Antibody substitutions against a thioredoxin family protein

A proline flanked by acidic side chains marked the largely helical site on the target, a thioredoxin family protein from Pseudomonadota. The binder was an antibody Fv. All structures and binding effects here were model predictions, and experiments might show otherwise.

Target sequence: MPTNPLQLTVYLRRYCHLCHDLLAKLQPYQQQFGLQISEIDIDTDPLLEERYGTLIPVLTDANGEEICHYFLDEAVFTAYLAKIR

Starting Fv: VH: EVQLLESGGGLVQPGGSLRLSCAASGFDIRTVRMSWVRQAPGKGLEWVSSIRGRSGTTYYADSVKGRFTISRDNSKNTLYLQMNSLRAEDTAVYYCARLTPGEDENGQPSDVWGQGTTVTVSS VL: QAVLTQPASLSASPGASASLTCTLRSGFSVSGYFIYWYQQKPGSPPQYLLRYYSDFNKQQGSGVPSRFSGSKDASANAGILLISGLQSEDEADYYCMIWHKTRGVFGGGTKLTVL

In silico complex, binder last:
């Protein structure tokens, strides 16, 4: 069992239009399901910058596994939400 | 074994130039961010410059921008700092470093620093 | 104005705890940064201890004892390095650091004395 399956992370960068768009599309789900979303700026950690720099924004689950990147994949994301109920 | 070895420090007059070298072994400097950090006598640490592993993009502290150039030679696995228009306030020990730890062979996070090379700028 | 401010010195007794602060200047929010910590002993280069963003996003350096830990005090806008069970070998200079817009920024350092 994950410690908190509602704890998600978005890896992003400042001045990133795709990042803003992904966060905006997440907001209804965040409100509906009570998601706890951590936003981490990859430019504050060179390891995250190297790992995610060409992939941002990246949405990960509570175990750090990628749910999607660039755009919110609503089919994948709603399947994730259905599994954690 | 992971090591960094700096060289090229010395005594130079104001307005002069020096080139520092940092030979790396045990890892590829093109895969990680490499940095120069300096420490004036009796003072704290100051970040000077970095070069990104993937892109080779360079970054500089405002105090050195336009005077210092970070670069690397892939065939020698060596990092450089070209320092021009040196000033008395550039007097320091200069460290070559992988500040954000990469993983060692056991997957343990470890930073790497050289022992430093001393630059003295004095009339 | 320094971006990161550390007290110049701190003293604590063997076996006690020391709480070293790293305060971000107004206009920076501690919640948005990994806070890196380095230890430096006389005559040696610095050495990485740990970095802390949150309890879910942190890393302990290789060989660094678990009595070293990171945290944040949001009301003080500060990163915290806690050293519990102080030992004589913990006497050193301690630096915090952040990466801000890909540039490194060090605090001024704290000299920890174990008396």
């Amino acid at each position: 069992m994950p410690t908190n399956p509602l704890q998600l992370t978005v890896y992003l960068r400042r001045y990133c239009h795709l990042c803003h768009d992904l966060l905006a599309k997440l907001q209804p789900y965040q409100q509906q399901f009570g998601l706890q979303i951590s936003e981490i700026d990859i430019d504050t950690d060179p390891l995250l910058e190297e790992r995610y720099g060409t992939l941002i924004p990246v949405l990960t689950d509570a175990n750090g596994e990628e749910i999607c990147h660039y755009f919110l994949d609503e089919a994948v994301f709603t399947a994730y939400l259905a599994k954690i109920r | 074994e992971v090591q960094l070895l700096e060289s090229g420090g010395g005594l130079v007059q104001p307005g002069g130039s020096l080139r520092l070298s940092c030979a790396a072994s045990g890892f590829d400097i093109r895969t990680v961010r490499m940095s120069w950090v300096r420490q004036a006598p009796g003072k704290g640490l100051e970040w000077v410059s970095s070069i990104r592993g993937r892109s080779g993009t360079t970054y500089y502290a405002d105090s050195v921008k336009g005077r210092f150039t970070i670069s690397r030679d892939n065939s020698k696995n060596t990092l450089y700092l070209q320092m021009n228009s040196l000033r008395a306030e550039d007097t320091a020990v200069y460290y070559c470093a992988r500040l954000t730890p990469g993983e060692d062979e056991n997957g343990q996070p470890s930073d790497v620093w050289g022992q430093g090379t001393t630059v003295t700028v004095s009339s | 104005q320094a971006v990161l401010t550390q007290p110049a010195s701190l003293s604590a007794s063997p076996g006690a705890s020391a709480s070293l602060t790293c305060t971000l200047r107004s206009g920076f929010s501690v919640s948005g940064y990994f806070i890196y910590w380095y230890q430096q002993k006389p005559g040696s280069p610095p050495q990485y201890l740990l970095r802390y963003y949150s309890d879910f996003n942190k890393q302990q350096g290789s060989g660094v004892p678990s009595r070293f830990s990171g945290s944040k005090d949001a009301s003080a806008n500060a990163g915290i390095l806690l050293i519990s069970g102080l030992q004589s070998e913990d006497e050193a200079d301690y630096y915090c650091m952040i990466w801000h817009k890909t540039r490194g920024v060090f605090g001024g350092g704290t000299k920890l004395t174990v008396l």

Binder residues carry a VH or VL label and are numbered sequentially along each chain; unlabelled residues are the target's. At the start, the proline, P46, lay against VH R33, VH T100 and VL W99. Target D45 paired with VL R51 and VL Y36, while VH arginines met E49 and E50. Each step was built on and compared with the reference, the best design so far.

In step 1, the binder with VH G102->D, VL S31->G and VL T102->L was predicted to bind more avidly than the starting Fv. The first two positions made no steady contact before or after. Threonine had touched only target D43, whereas leucine also reached P46 and E49 and formed a backbone hydrogen bond with D43. That coverage plausibly helped, though no substitution was isolated. All three entered the reference.

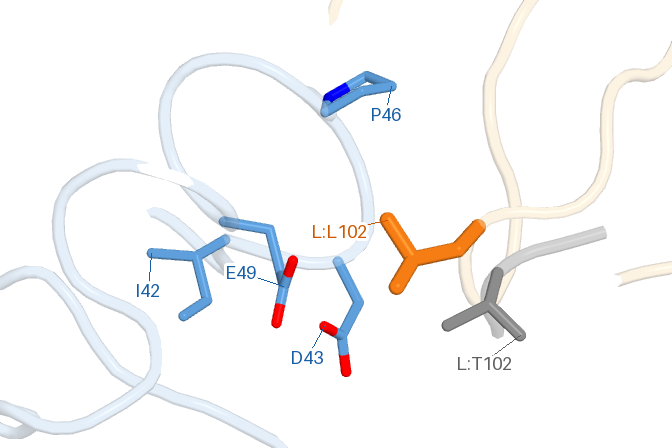
VL T102->L near target D43, P46 and E49, with the old side chain gray, the new one orange and target residues blue. Only one of the repeated predictions is pictured each time, with dashes for its possible hydrogen bonds; the text counts only contacts that most of the models share.

Engineered into the reference in step 2, VH R54->T, VL N57->S and VL W99->L greatly loosened predicted binding. The old residues had supplied, respectively, a salt bridge to target E50, contact with I40, and packing over T44 and P46. The variant could not be placed reliably, leaving the costliest change unknown.

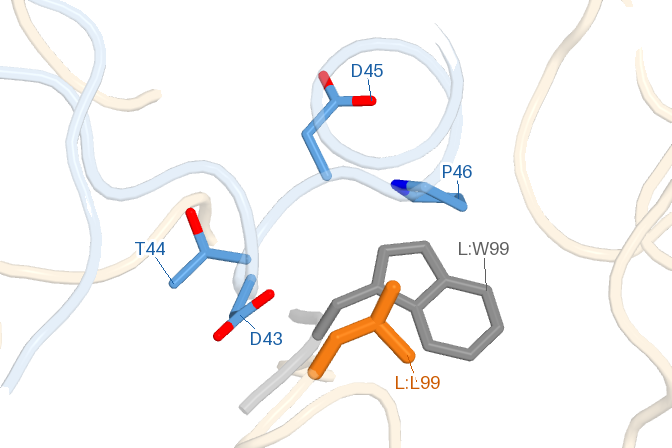
VL W99->L beside target T44 and P46.

For step 3, the model suggested that VL G32->L, VL F34->S and VL W99->N severely hindered recognition. No dependable complex emerged. The phenylalanine had covered target I40, D45 and L48, and the glycine had grazed T44. Exchanging two aromatics for small polar groups probably removed useful packing.

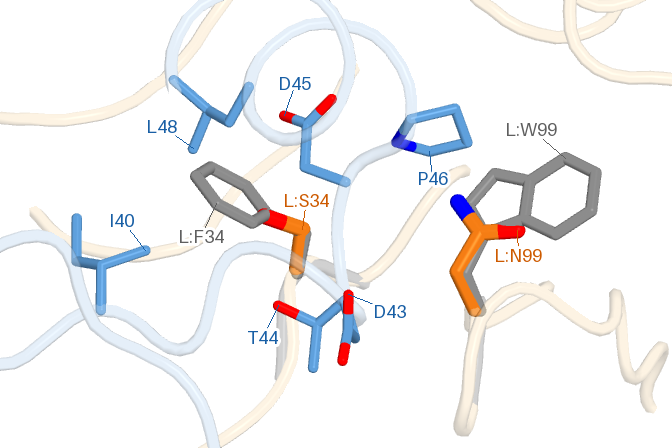
VL F34->S and VL W99->N, laid onto the reference pose, near target I40, T44, P46 and L48.

The step 4 complex, with VL F56->H, VL N57->F and VL W99->Q, was computed to be far less tight than the reference. The original side chains had met target Q7, I40, and the T44 and P46 pair, respectively; the new geometry was uncertain. Losing the tryptophan was again a suspect, though confounded.

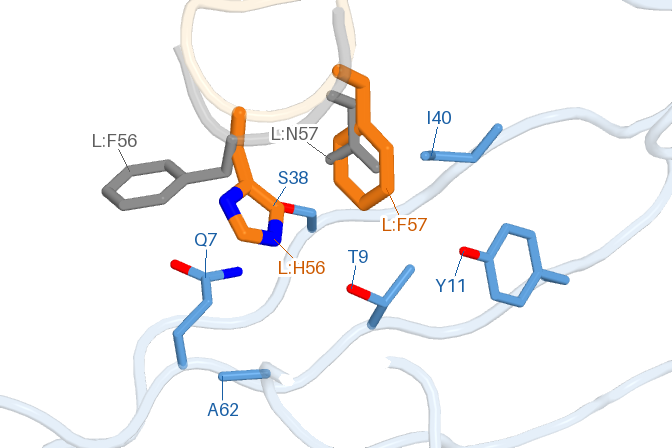
VL N57->F and VL F56->H near target Q7, Y11 and I40.

With VH R52->K and VH T100->D, the step 5 binder was expected to bind much less avidly. The arginine had bridged target E49 and E50, and the threonine had rested on P46 and L47. No trustworthy arrangement was found, but aspartate seemed poorly suited to a nonpolar patch surrounded by acids.

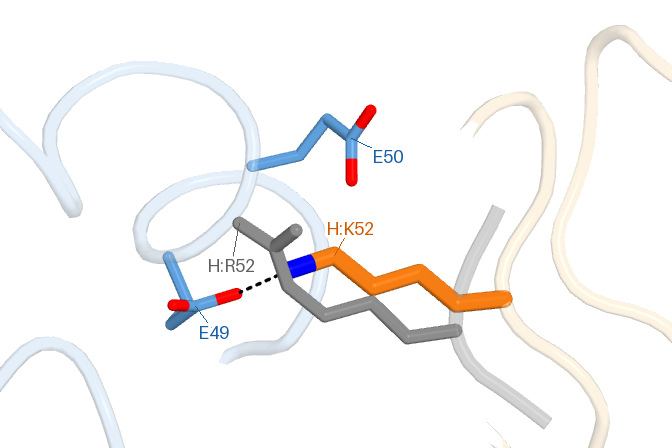
VH R52->K beside target E49 and E50.

Introduced alone in step 6, VL W99->Y tightened predicted binding. Tyrosine lay against target T44 and P46 just as tryptophan had, so the contacts did not explain the gain. Aromatic faces generally stack well on proline, and the smaller ring may have fitted more comfortably. The substitution was carried forward.

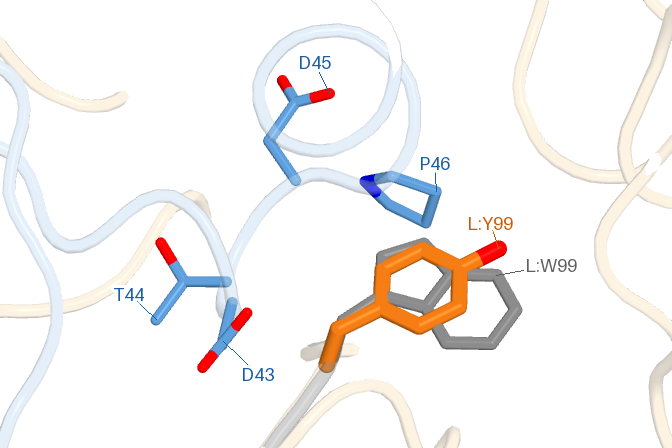
VL W99->Y beside target T44 and P46.

In step 7, modelling suggested that VH T100->F hindered recognition. Threonine touched target L47 in this reference; phenylalanine touched P46 as well, and VH R54 gained a hydrogen bond to the E50 backbone. These additions did not account for the decline, although the ring may have crowded the interface. Threonine stayed.

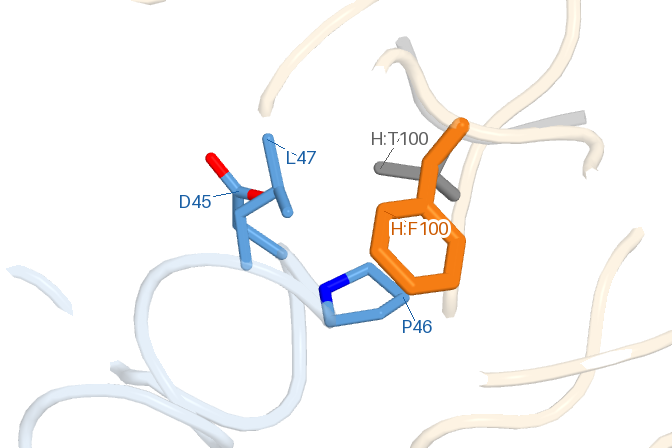
VH T100->F near target D45, P46 and L47.

The VL L102->F complex of step 8 was predicted to hold far less tightly. Leucine had nestled among target D43, P46 and E49, whereas the variant had no reliable placement. Both side chains are hydrophobic, which pointed to size or shape as the problem.

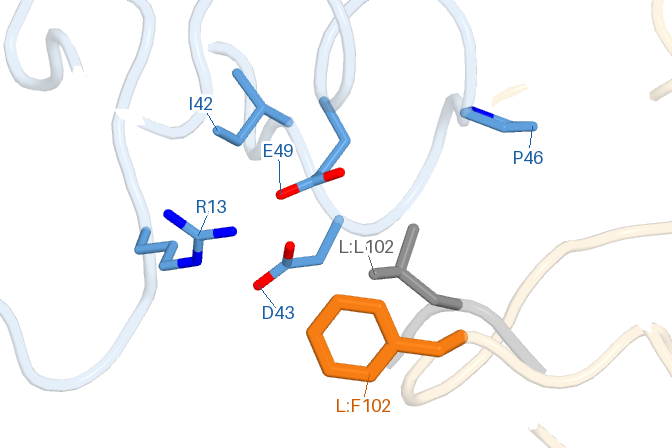
VL L102->F among target D43, P46 and E49.

Carrying VH R52->K, VL Y36->H and VL F56->M, the step 9 binder was expected to bind far less avidly. Lysine kept the salt bridge to target E49 but lost the one to E50. Histidine only brushed T44, giving up tyrosine's hydrogen bond to D45, while methionine preserved contact with Q7. Either polar loss could have contributed.

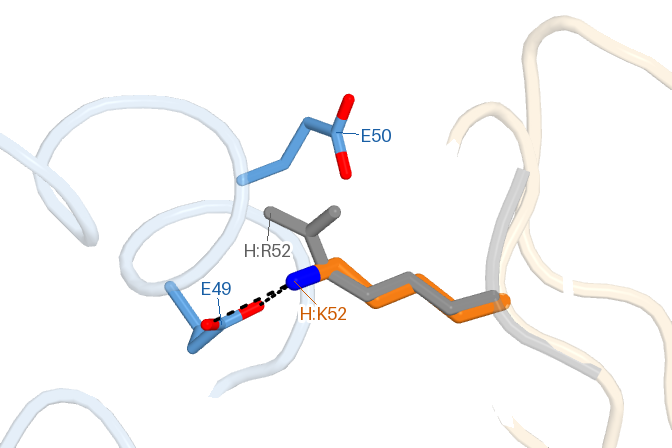
VH R52->K near target E49 and E50.

Built into the reference in step 10, VH T31->L, VL N57->I and VL Y99->E sharply loosened modelled binding. The threonine had skimmed target E50, the asparagine had met I40, and the tyrosine had covered T44 and P46. New contacts could not be assigned, but glutamate plausibly sacrificed ring packing while bringing negative charge near D43 and D45.

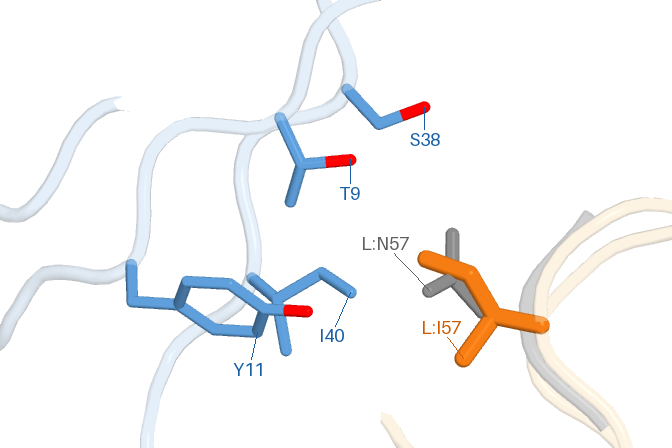
VL N57->I, superimposed on the reference pose, near target Y11, S38 and I40.

For step 11, the model indicated that VL L102->W strongly hindered recognition. Leucine's fit against target D43, P46 and E49 gave way to an unresolved interface. As with phenylalanine, a broad, rigid ring seemed hard to accommodate.

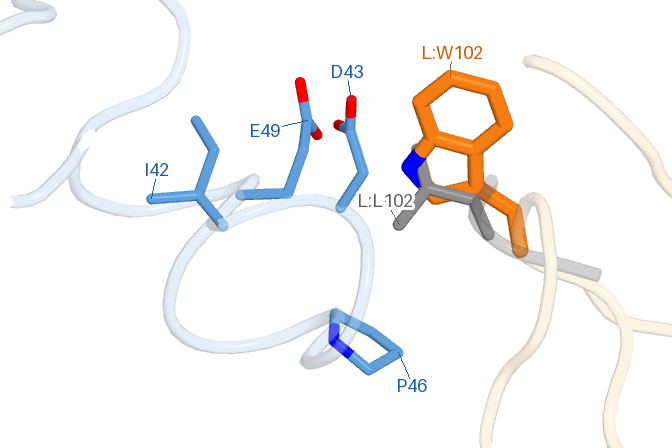
VL L102->W near target D43, P46 and E49.

In step 12, the VH R54->N complex was computed to be tighter than the reference. By then the arginine only grazed target E50, and asparagine made no steady contact. Little was given up, but the contacts offered no clear reason for the improvement. This variant became the reference.

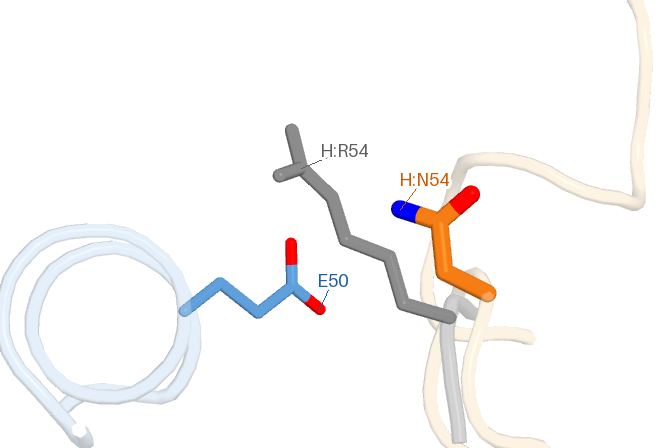
VH R54->N near target E50.

The step 13 binder, with VH R52->H, VH T100->W and VL Y33->S, was predicted to bind much less avidly. The replaced residues had provided a salt bridge to target E49 and packing on L47 and T44, and no convincing pose remained. Lost positive charge, added bulk and a missing ring were all possible causes.

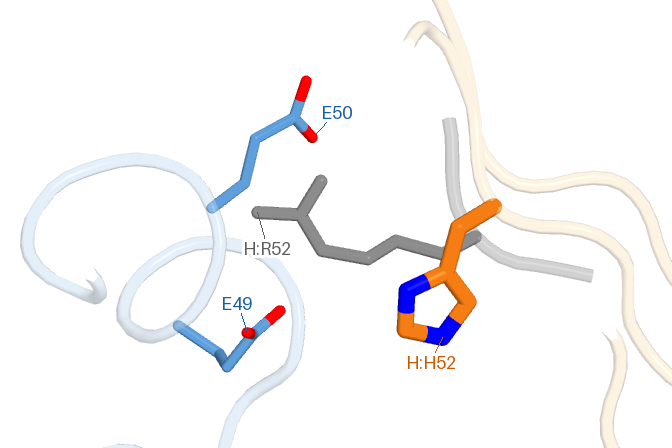
VH R52->H beside target E49 and E50.

Added in step 14, VH T31->V and VL Y99->E greatly weakened predicted binding and left the geometry uncertain. The threonine had scarcely reached target E50, so replacing the ring over T44 and P46 with an acid was the likelier cause, though not tested alone.

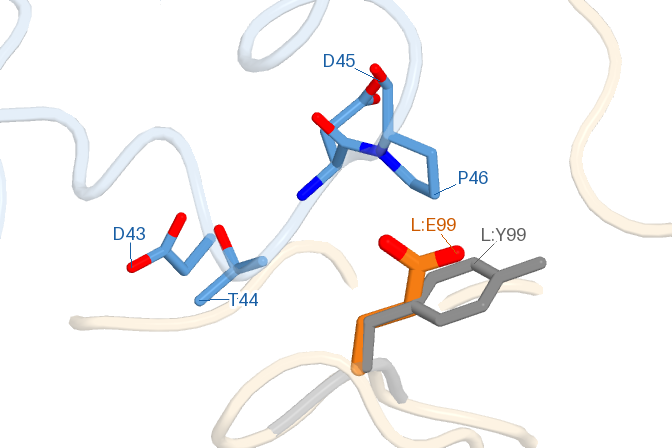
VL Y99->E, overlaid on the reference pose, near target D43, T44, D45 and P46.

In step 15, the model suggested that VL L102->H severely impaired recognition. No dependable interface replaced leucine's contacts with target D43, P46 and E49. Even this smaller, more polar ring fared badly, suggesting a preference for a branched aliphatic shape.

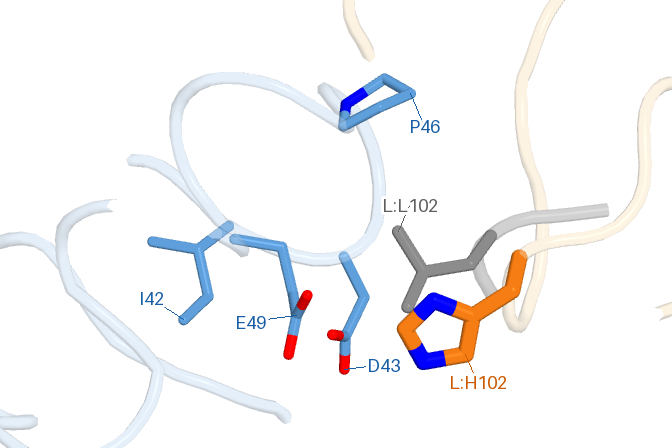
VL L102->H among target D43, P46 and E49.

The step 16 complex, with VL Y53->H and VL H100->D, was predicted to hold more tightly. VL H53 still lay on target I40 but lost tyrosine's hydrogen bond to the E39 backbone. VL D100 formed a salt bridge with R14, which the old histidine had only brushed. Elsewhere, VH N54 gained a hydrogen bond to E50, and VL K101 a backbone hydrogen bond to D43. The new polar contacts may have outweighed the loss. Both substitutions were kept.

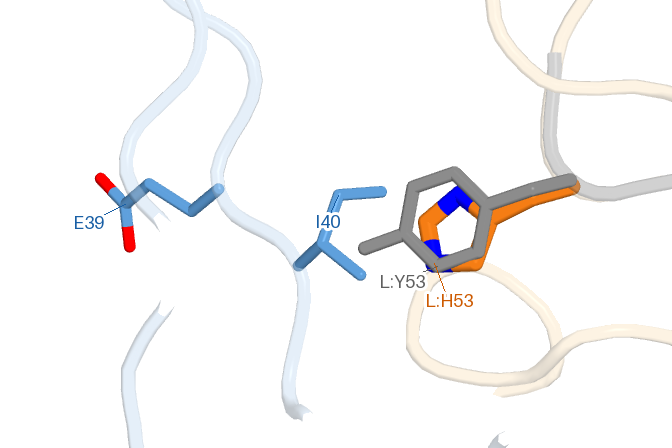
VL Y53->H beside target E39 and I40.

That design was the best overall, predicted to bind far better than the start. It carried VH R54->N and G102->D, plus VL S31->G, Y53->H, W99->Y, H100->D and T102->L.

Final Fv: VH: EVQLLESGGGLVQPGGSLRLSCAASGFDIRTVRMSWVRQAPGKGLEWVSSIRGNSGTTYYADSVKGRFTISRDNSKNTLYLQMNSLRAEDTAVYYCARLTPDEDENGQPSDVWGQGTTVTVSS VL: QAVLTQPASLSASPGASASLTCTLRSGFSVGGYFIYWYQQKPGSPPQYLLRYHSDFNKQQGSGVPSRFSGSKDASANAGILLISGLQSEDEADYYCMIYDKLRGVFGGGTKLTVL

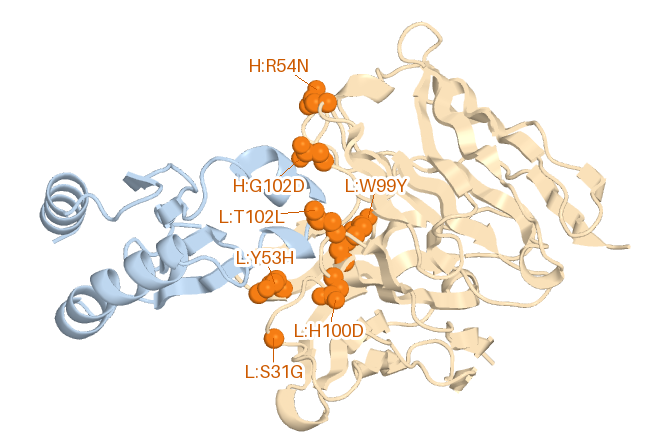
The whole final complex, with the target pale blue, the binder pale orange and side chains that differ from the start as orange spheres.

The predictions favored close, modestly sized packing around target P46: an aromatic at VL 99, preferably tyrosine, leucine at VL 102, and threonine at VH 100. Around this core, the favored designs kept VL F34 over I40 and L48, VL Y36 and VL R51 on D45, and VH R52 on E49, although none was tested singly. An acid at VL 100 complemented R14, while VH 54 needed no positive charge. The clearest things to avoid were rings at VL 102 and a bulky aromatic at VH 100. Combined substitutions also argued against nonaromatic residues at VL 99, acids facing the proline, and replacing VH R52.